The target is a STAS domain-containing protein from Succinimonas.

Target sequence: MDITITENDTHTLMAVSGRIDAITSPDLDAKFNEYHENARKKAAKLPVVLDLSQAEYISSAGLRSVLKMAKTCNAEKNRLLICGIQPLVYEVFRISGFVSILTIVNTREDALAML

Starting nanobody, numbered sequentially along the chain: QVQLQESGGGLVQAGGSLRLSCAASGNISSIQAMGWYRQAPGKERELVASITKGGSTNYADSVKGRFTISRDNAKNTVYLQMNSLKPEDTAVYYCAALVPVDDSPGGLFEYIVPYWGQGTQVTVSS

Structure prediction before any mutation:
């Protein structure tokens, strides 16, 4: 699993590739927490776009990590938009029984249109 | 459903200007954002400019400083003013309205999708 974070004037892009499972989700958590703490210290929090277009698999542990990210953003009144979810990965989101605060769009461009 | 009617495309010389319009009708209260995408031959559709319900705007880097998006709330119409047009701006321009759909059992997430206009051709000759 590879994670890239790109900051610009309007948003932070967090792109994830590979599998988001019980083995890899701690790395996702750590990367987001490091970003989040740095953004909080600078008082420079921008909307986050989570691009899952290259994420081919998500487990329930992976989904819980995404939900935790969303709760953290929501608690700070910061936006999280998720884009590019592949069909099999999307089914995991659809069949979960969690109360959700997620905003999902089709593409990165659609996420940018919502900023 | 949302219906979108585009107008204002055409042929223009390099350095010229055009103004695109997109009027929205139907279930317009659900629209979260409107914008313009474009698709040149052999390329993927890309975001050009958008305006959210709250008035926030976003632009592709390639059009910043040349294009301006605006909205007339009374007419439910968005406009794209295109100045200093270049041959590389040649494309079909599509109006889009971003609207929530119910695809979540138990309301677990909000899924927002684009409704598209039919497209209008913009051709910039050198």
């Amino acid at each position: 699993m590879d994670i890239t974070i790109t900051e610009n004037d309007t948003h932070t892009l967090m792109a994830v590739s590979g599998r988001i499972d019980a083995i890899t989700s701690p790395d996702l958590d750590a990367k987001f927490n490091e970003y989040h703490e740095n953004a909080r210290k600078k008082a420079a929090k921008l909307p986050v776009v989570l691009d899952l277009s290259q994420a081919e698999y998500i487990s329930s542990a992976g989904l819980r990590s995404v939900l935790k990210m969303a709760k953290t953003c929501n608690a700070e009144k910061n936006r999280l938009l998720i884009c590019g979810i592949q069909p099999l990965v999307y089914e995991v989101f659809r069949i979960s029984g969690f109360v959700s605060i997620l905003t999902i769009v089709n593409t990165r461009e659609d996420a940018l249109a919502m900023l | 459903q949302v219906q979108l009617q585009e107008s204002g495309g055409g042929l223009v010389q390099a350095g010229g200007s055009l103004r695109l319009s997109c009027a929205a009708s139907g279930n317009i209260s659900s629209i979260q954002a409107m914008g313009w995408y474009r698709q040149a031959p052999g390329k993927e559709r890309e975001l050009v400019a958008s305006i959210t319900k709250g008035g926030s705007t976003n632009y592709a880097d390639s059009v910043k400083g040349r294009f301006t998006i605006s909205r007339d709330n009374a007419k439910n119409t968005v406009y794209l003013q295109m100045n200093s047009l270049k041959p590389e701006d040649t494309a079909v321009y599509y109006c889009a309205a971003l609207v929530p759909v119910d695809d979540s059992p138990g309301g677990l997430f909000e899924y927002i999708v684009p409704y598209w206009g039919q497209g209008t051709q913009v051709t910039v000759s050198s």

All structures here, and all verdicts on whether binding rises, falls or holds, are computed rather than measured.

## Variant 1: Y111W

Problem: Is Y111W, in the binder's CDR3 loop, predicted to be harmful or helpful?

Solution: Very harmful, apparently. Binder Y111 rests against target Y90, I104, V105 and N106 and hydrogen-bonds to N106. With tryptophan, no reliable bound structure emerges, perhaps because the larger ring does not fit. Y111 stays.

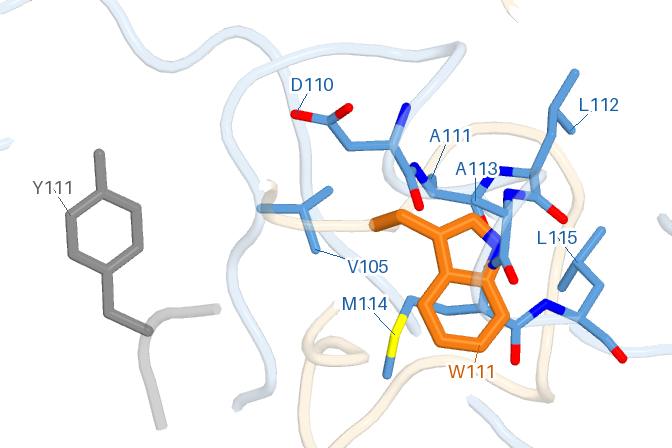
Y111W is overlaid on the earlier pose near target V105 and D110 through L115, with the old side chain gray, the new one orange and target residues blue. Only one of the repeated predictions is pictured each time, with dashes for its possible hydrogen bonds; the text follows the consensus of the predictions, so the two can differ.

## Variant 2: L108H

Problem: Might L108H, in CDR3, make this a weaker binder in the predictions?

Solution: Not weaker; it is predicted to be much stronger. The leucine lies against target S96, G97 and F98 and shares a backbone hydrogen bond with S100. Histidine still touches G97 and F98 and hydrogen-bonds to the backbone of S96 and F98, suggesting that a polar ring suits this target loop. This variant becomes the running best.

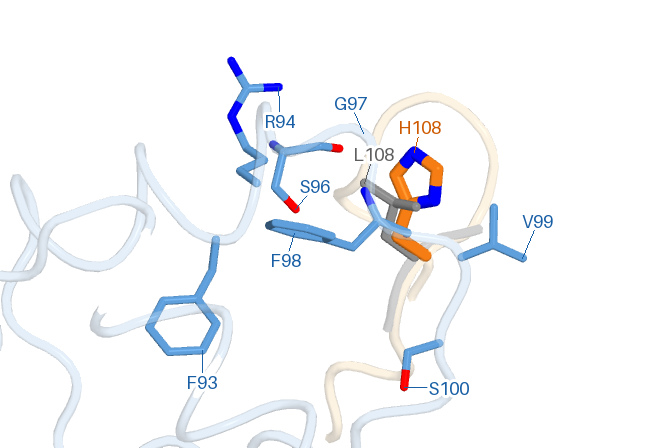
L108H is shown beside target S96 through S100.

## Variant 3: Y111E

Problem: Does the CDR3 variant Y111E show enhanced predicted affinity over the running best?

Solution: No, predicted affinity is greatly diminished, and the binder cannot be placed with confidence. A charged, flexible glutamate is probably a poor substitute for the ring covering target Y90, I104, V105 and N106. The edit is dropped.

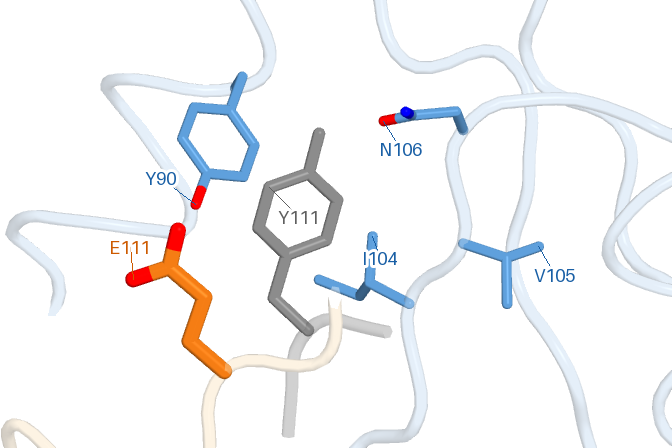
Y111E is overlaid on the earlier pose near target Y90, I104, V105 and N106.

## Variant 4: H108F

Problem: Does H108F, in CDR3, enhance modelled binding to the target?

Solution: No, it reduces modelled binding. Phenylalanine touches target G97, F98 and V99 and makes a backbone hydrogen bond with L102, but loses histidine's bonds to S96 and F98. Hydrogen bonding therefore seems to offer something that a ring alone does not. H108 stays.

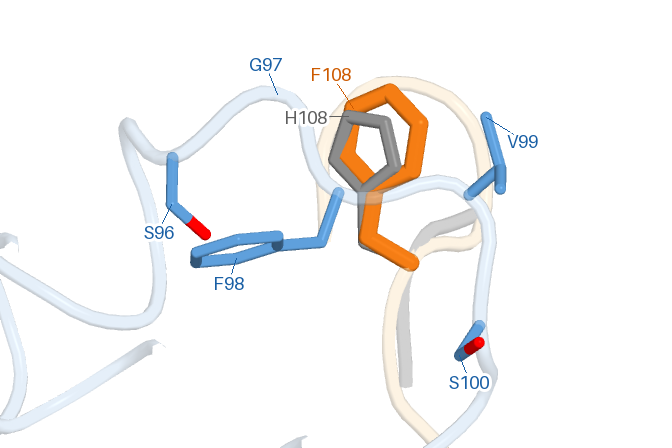
H108F is shown beside target S96 through S100.

## Variant 5: T57I

Problem: What happens to predicted binding with T57I, in CDR2?

Solution: It is expected to stay about level. Neither threonine nor isoleucine makes lasting contact with the target, so the added hydrophobic surface presumably has nothing to bury against. The edit is not kept.

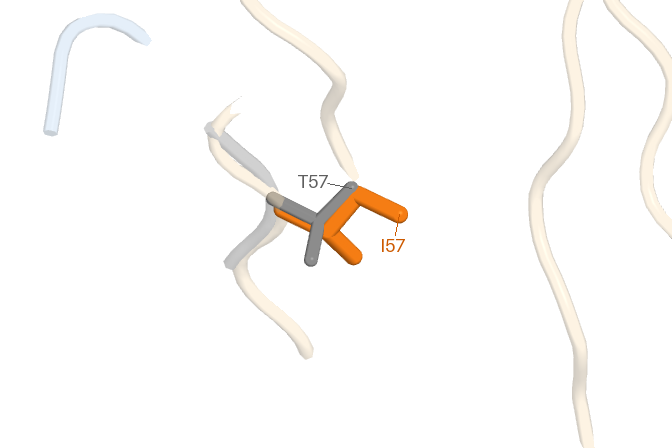
T57I is shown with no target residue close enough to draw.

## Variant 6: S56N+D102N+Y111P

Problem: Hypothetically, would S56N+D102N+Y111P, spanning CDR2 and CDR3, make binding worse or better?

Solution: Better, by prediction. Binder N56 keeps serine's hydrogen bond to the backbone of target L115, and binder position 102 has no steady contact before or after. Proline retains only target I104 among tyrosine's partners, though its rigid ring may steady the binder's loop.

Elsewhere, binder N58 and I112 gain packing against target L115 and V105, respectively, while binder L98, H108 and F109 lose it against target A113, F98 and L102. No single edit can take the credit, and all three enter the running best.

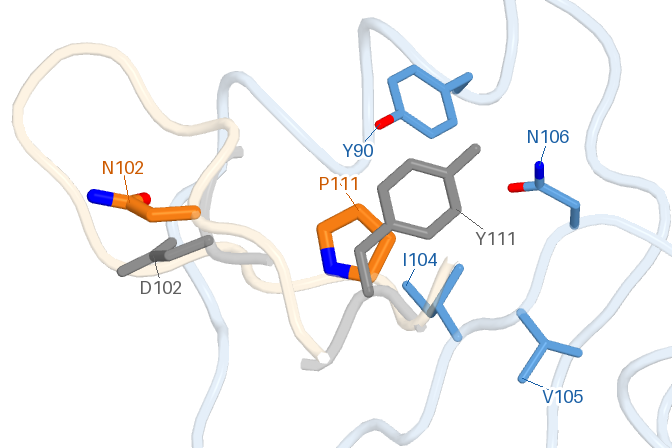
Y111P and D102N are shown with target Y90, I104, V105 and N106.

## Variant 7: T52W

Problem: Is T52W, in CDR2, predicted to be harmful or helpful?

Solution: Very harmful, apparently. The small threonine sits against target M114, whereas the tryptophan variant yields no trustworthy complex. There may be too little room for a double ring. T52 stays.

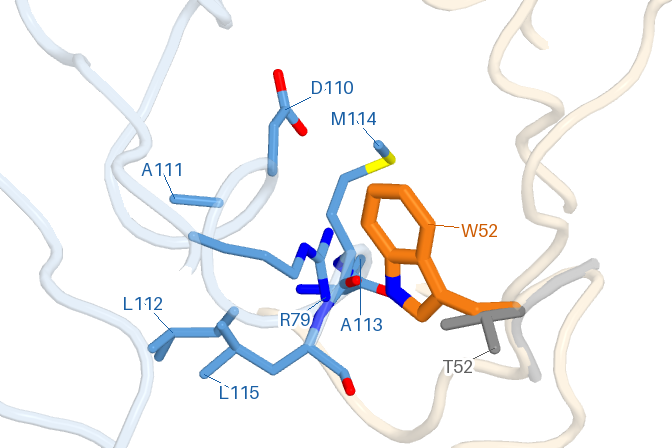
T52W is overlaid on the earlier pose near target R79 and D110 through L115.

## Variant 8: P111S

Problem: Could you tell whether P111S, in CDR3, weakens predicted binding?

Solution: Yes, predicted binding is much weaker. Proline leans on target I104, while serine leaves the binder's placement uncertain. Serine offers neither tyrosine's broad face nor proline's rigidity, and this position may need one or the other. P111 stays.

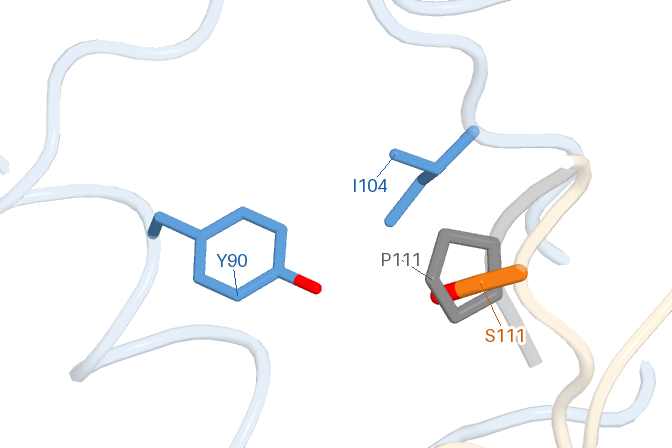
P111S is overlaid on the earlier pose near target Y90 and I104.

## Variant 9: A33L+F109M+V113N

Problem: Does A33L+F109M+V113N, spanning CDR1 and CDR3, show enhanced computed affinity over the running best?

Solution: No, computed affinity is sharply diminished, with no dependable bound structure. Beforehand, binder F109 nestles among target Y90, F93, R94, V99 and I104. Binder A33 only grazes target A113 and M114, as binder V113 does target N106. Losing the aromatic ring is a plausible cause, but this variant cannot separate the edits. None is kept.

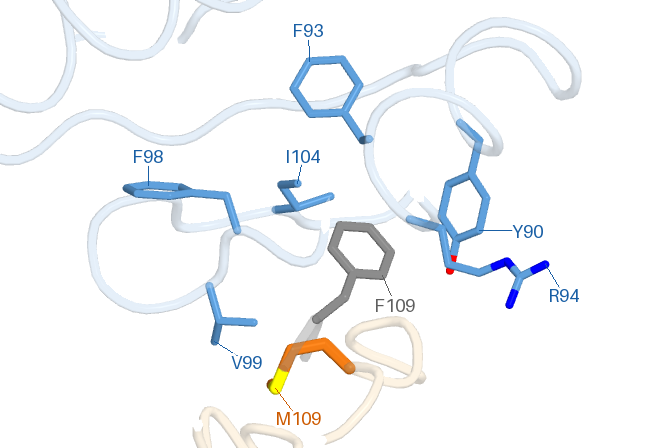
F109M is overlaid on the earlier pose among target Y90, F93, R94, F98, V99 and I104.

## Variant 10: E110R

Problem: Does E110R, in CDR3, enhance predicted binding?

Solution: Yes, it enhances predicted binding. Neither the running best's glutamate nor the new arginine holds a steady contact with the target, so contacts do not explain the gain. A longer-range effect of reversing the charge is possible. E110R joins the running best.

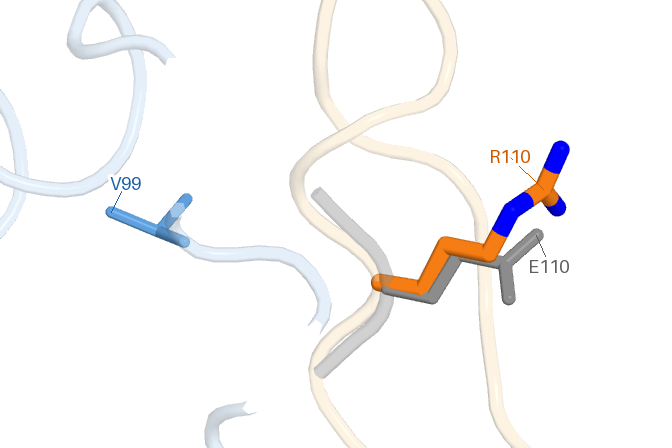
E110R is shown near target V99.

## Variant 11: V113D

Problem: What happens to modelled binding with V113D, in CDR3?

Solution: It is predicted to fall steeply. Valine only brushes target N106 and aspartate hydrogen-bonds to it, but binder H108 loses its backbone bond with target S100. The new bond may not repay the cost of partly burying a charge or shifting the loop. V113 stays.

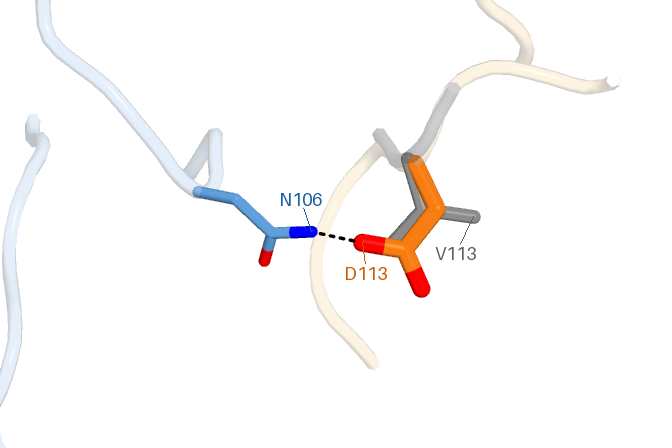
V113D is shown beside target N106.

## Variant 12: N58H

Problem: Hypothetically, would N58H, in CDR2, make binding worse or better?

Solution: Neither, by prediction. Asparagine rests on target L115 and histidine on L112, while binder L98 and H108 pick up target A113 and G97, respectively. These rearranged contacts bring no clear benefit, so N58 stays.

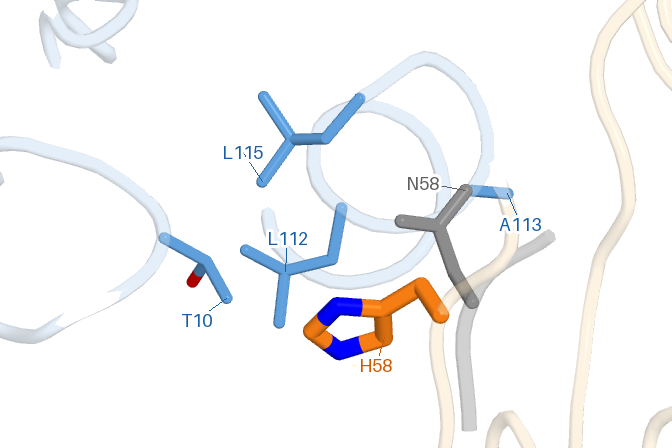
N58H is shown with target T10, L112, A113 and L115.

## Variant 13: N56R

Problem: Is N56R, in CDR2, predicted to be harmful or helpful?

Solution: Neither, apparently. Arginine keeps the hydrogen bond to the backbone of target L115, adds one to that of M114, and lies against L115. It also brings a positive charge near target R79, which may cancel those gains. N56 stays.

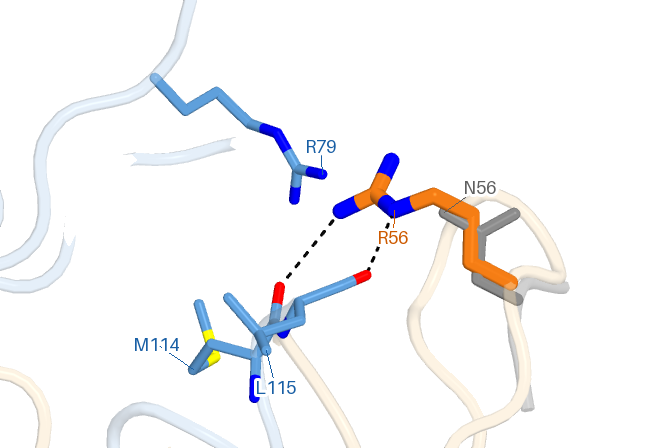
N56R is shown with target R79, M114 and L115.

## Variant 14: L98H+H108T+F109Y

Problem: Might L98H+H108T+F109Y, all in CDR3, make this a weaker binder in the predictions?

Solution: Yes, it is predicted to be far weaker, although the contacts change little. Binder H98 keeps target D110 and M114 and adds A113, binder T108 keeps the backbone bond with target S100, and binder Y109 keeps phenylalanine's neighbors. Binder I112 does lose target V105, but that hardly explains so large a drop, and this variant alone singles out no edit. All three are dropped.

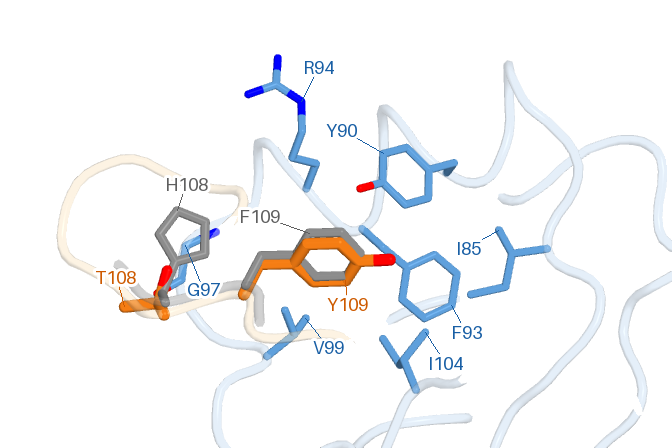
F109Y and H108T are shown with target Y90, F93, R94, G97, V99 and I104.

## Variant 15: F109A

Problem: Does the CDR3 variant F109A show enhanced predicted affinity over the running best?

Solution: No, predicted affinity is greatly diminished. Phenylalanine fits among target Y90, F93, R94, V99 and I104, whereas alanine scarcely reaches Y90, R94 and V99, probably leaving a largely hydrophobic pocket unfilled. Binder L98 gains target A113, but binder H108 loses its backbone bond with target S100. F109 stays.

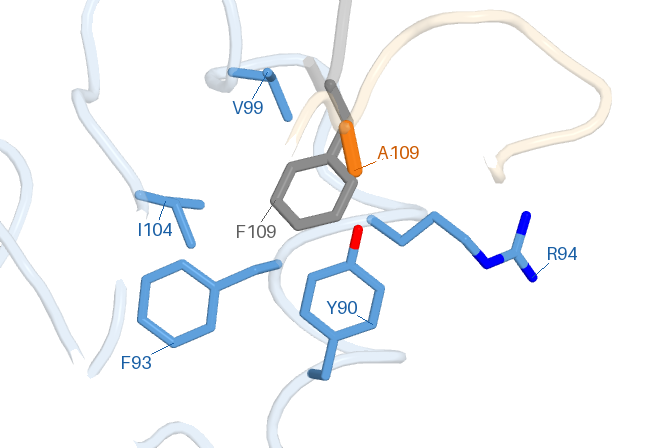
F109A is shown among target Y90, F93, R94, V99 and I104.

## Variant 16: F109Y

Problem: Does F109Y alone enhance computed binding?

Solution: No, it greatly reduces computed binding. Here tyrosine merely skims target Y90 and V99, and the backbone bond between binder H108 and target S100 disappears. Binder L98 and P114 gain packing against target A113 and D110, and binder I112 gains a backbone bond with target N106, without making up the loss.

The pocket seems to tolerate an added hydroxyl poorly, which could also account for variant 14. The edit is dropped.

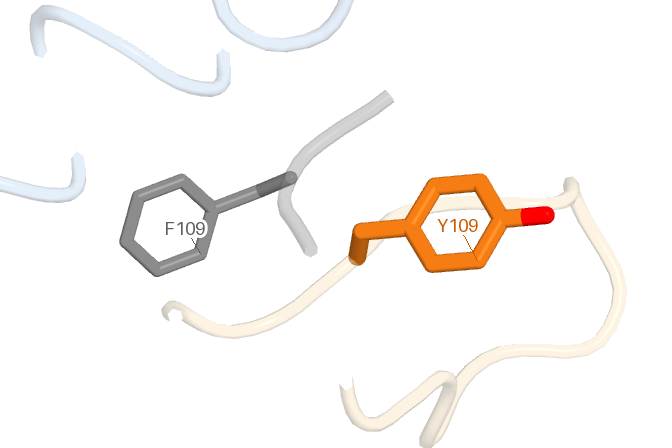
F109Y is shown with the old binder overlaid on the new pose and no target residue close enough to draw.

## What this target wants

The overall best is variant 10, which carries S56N+D102N+L108H+E110R+Y111P. It is predicted to bind far better than the starting design, and its interface is modelled with confidence.

Final sequence: QVQLQESGGGLVQAGGSLRLSCAASGNISSIQAMGWYRQAPGKERELVASITKGGNTNYADSVKGRFTISRDNAKNTVYLQMNSLKPEDTAVYYCAALVPVNDSPGGHFRPIVPYWGQGTQVTVSS

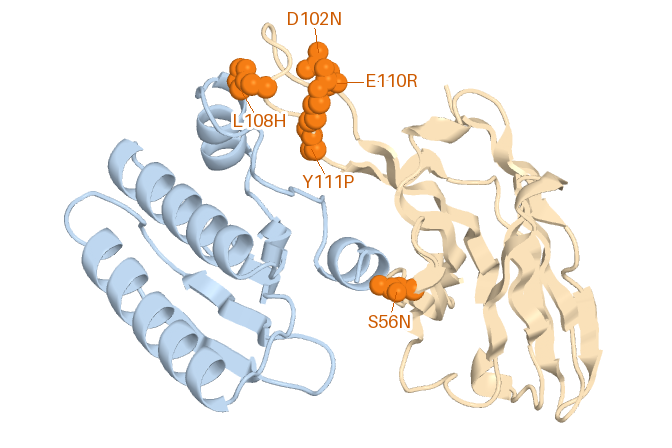
The final complex shows the target in pale blue and the binder in pale orange, with side chains that differ from the start as orange spheres.

The predictions favor a CDR3 anchored by phenylalanine at 109, set among target Y90, F93, R94, V99 and I104. Histidine at binder position 108 outperforms leucine and phenylalanine, although its early hydrogen bonds give way to a backbone bond with target S100 in the final design. Binder position 111 accepts tyrosine or, alongside its companion edits, proline against target I104, with which binder I112 pairs backbone to backbone. Arginine is favored over glutamate at binder position 110, for reasons the contacts do not reveal.

A second patch covers the end of the target chain. Binder Y37 hydrogen-bonds to target D110, binder S50 and N56 bond to the target's backbone, and binder Q32, L47, T52, N58 and L98 supply packing along target E109 through L115. Binder positions 56 to 58 tolerate the single edits tried, without gaining from them.

The predictions argue against tryptophan at binder position 52, alanine or tyrosine at 109, tryptophan, glutamate or serine at 111, and aspartate at 113. Overall, they favor preserving the fit of CDR3 over simply adding contacts.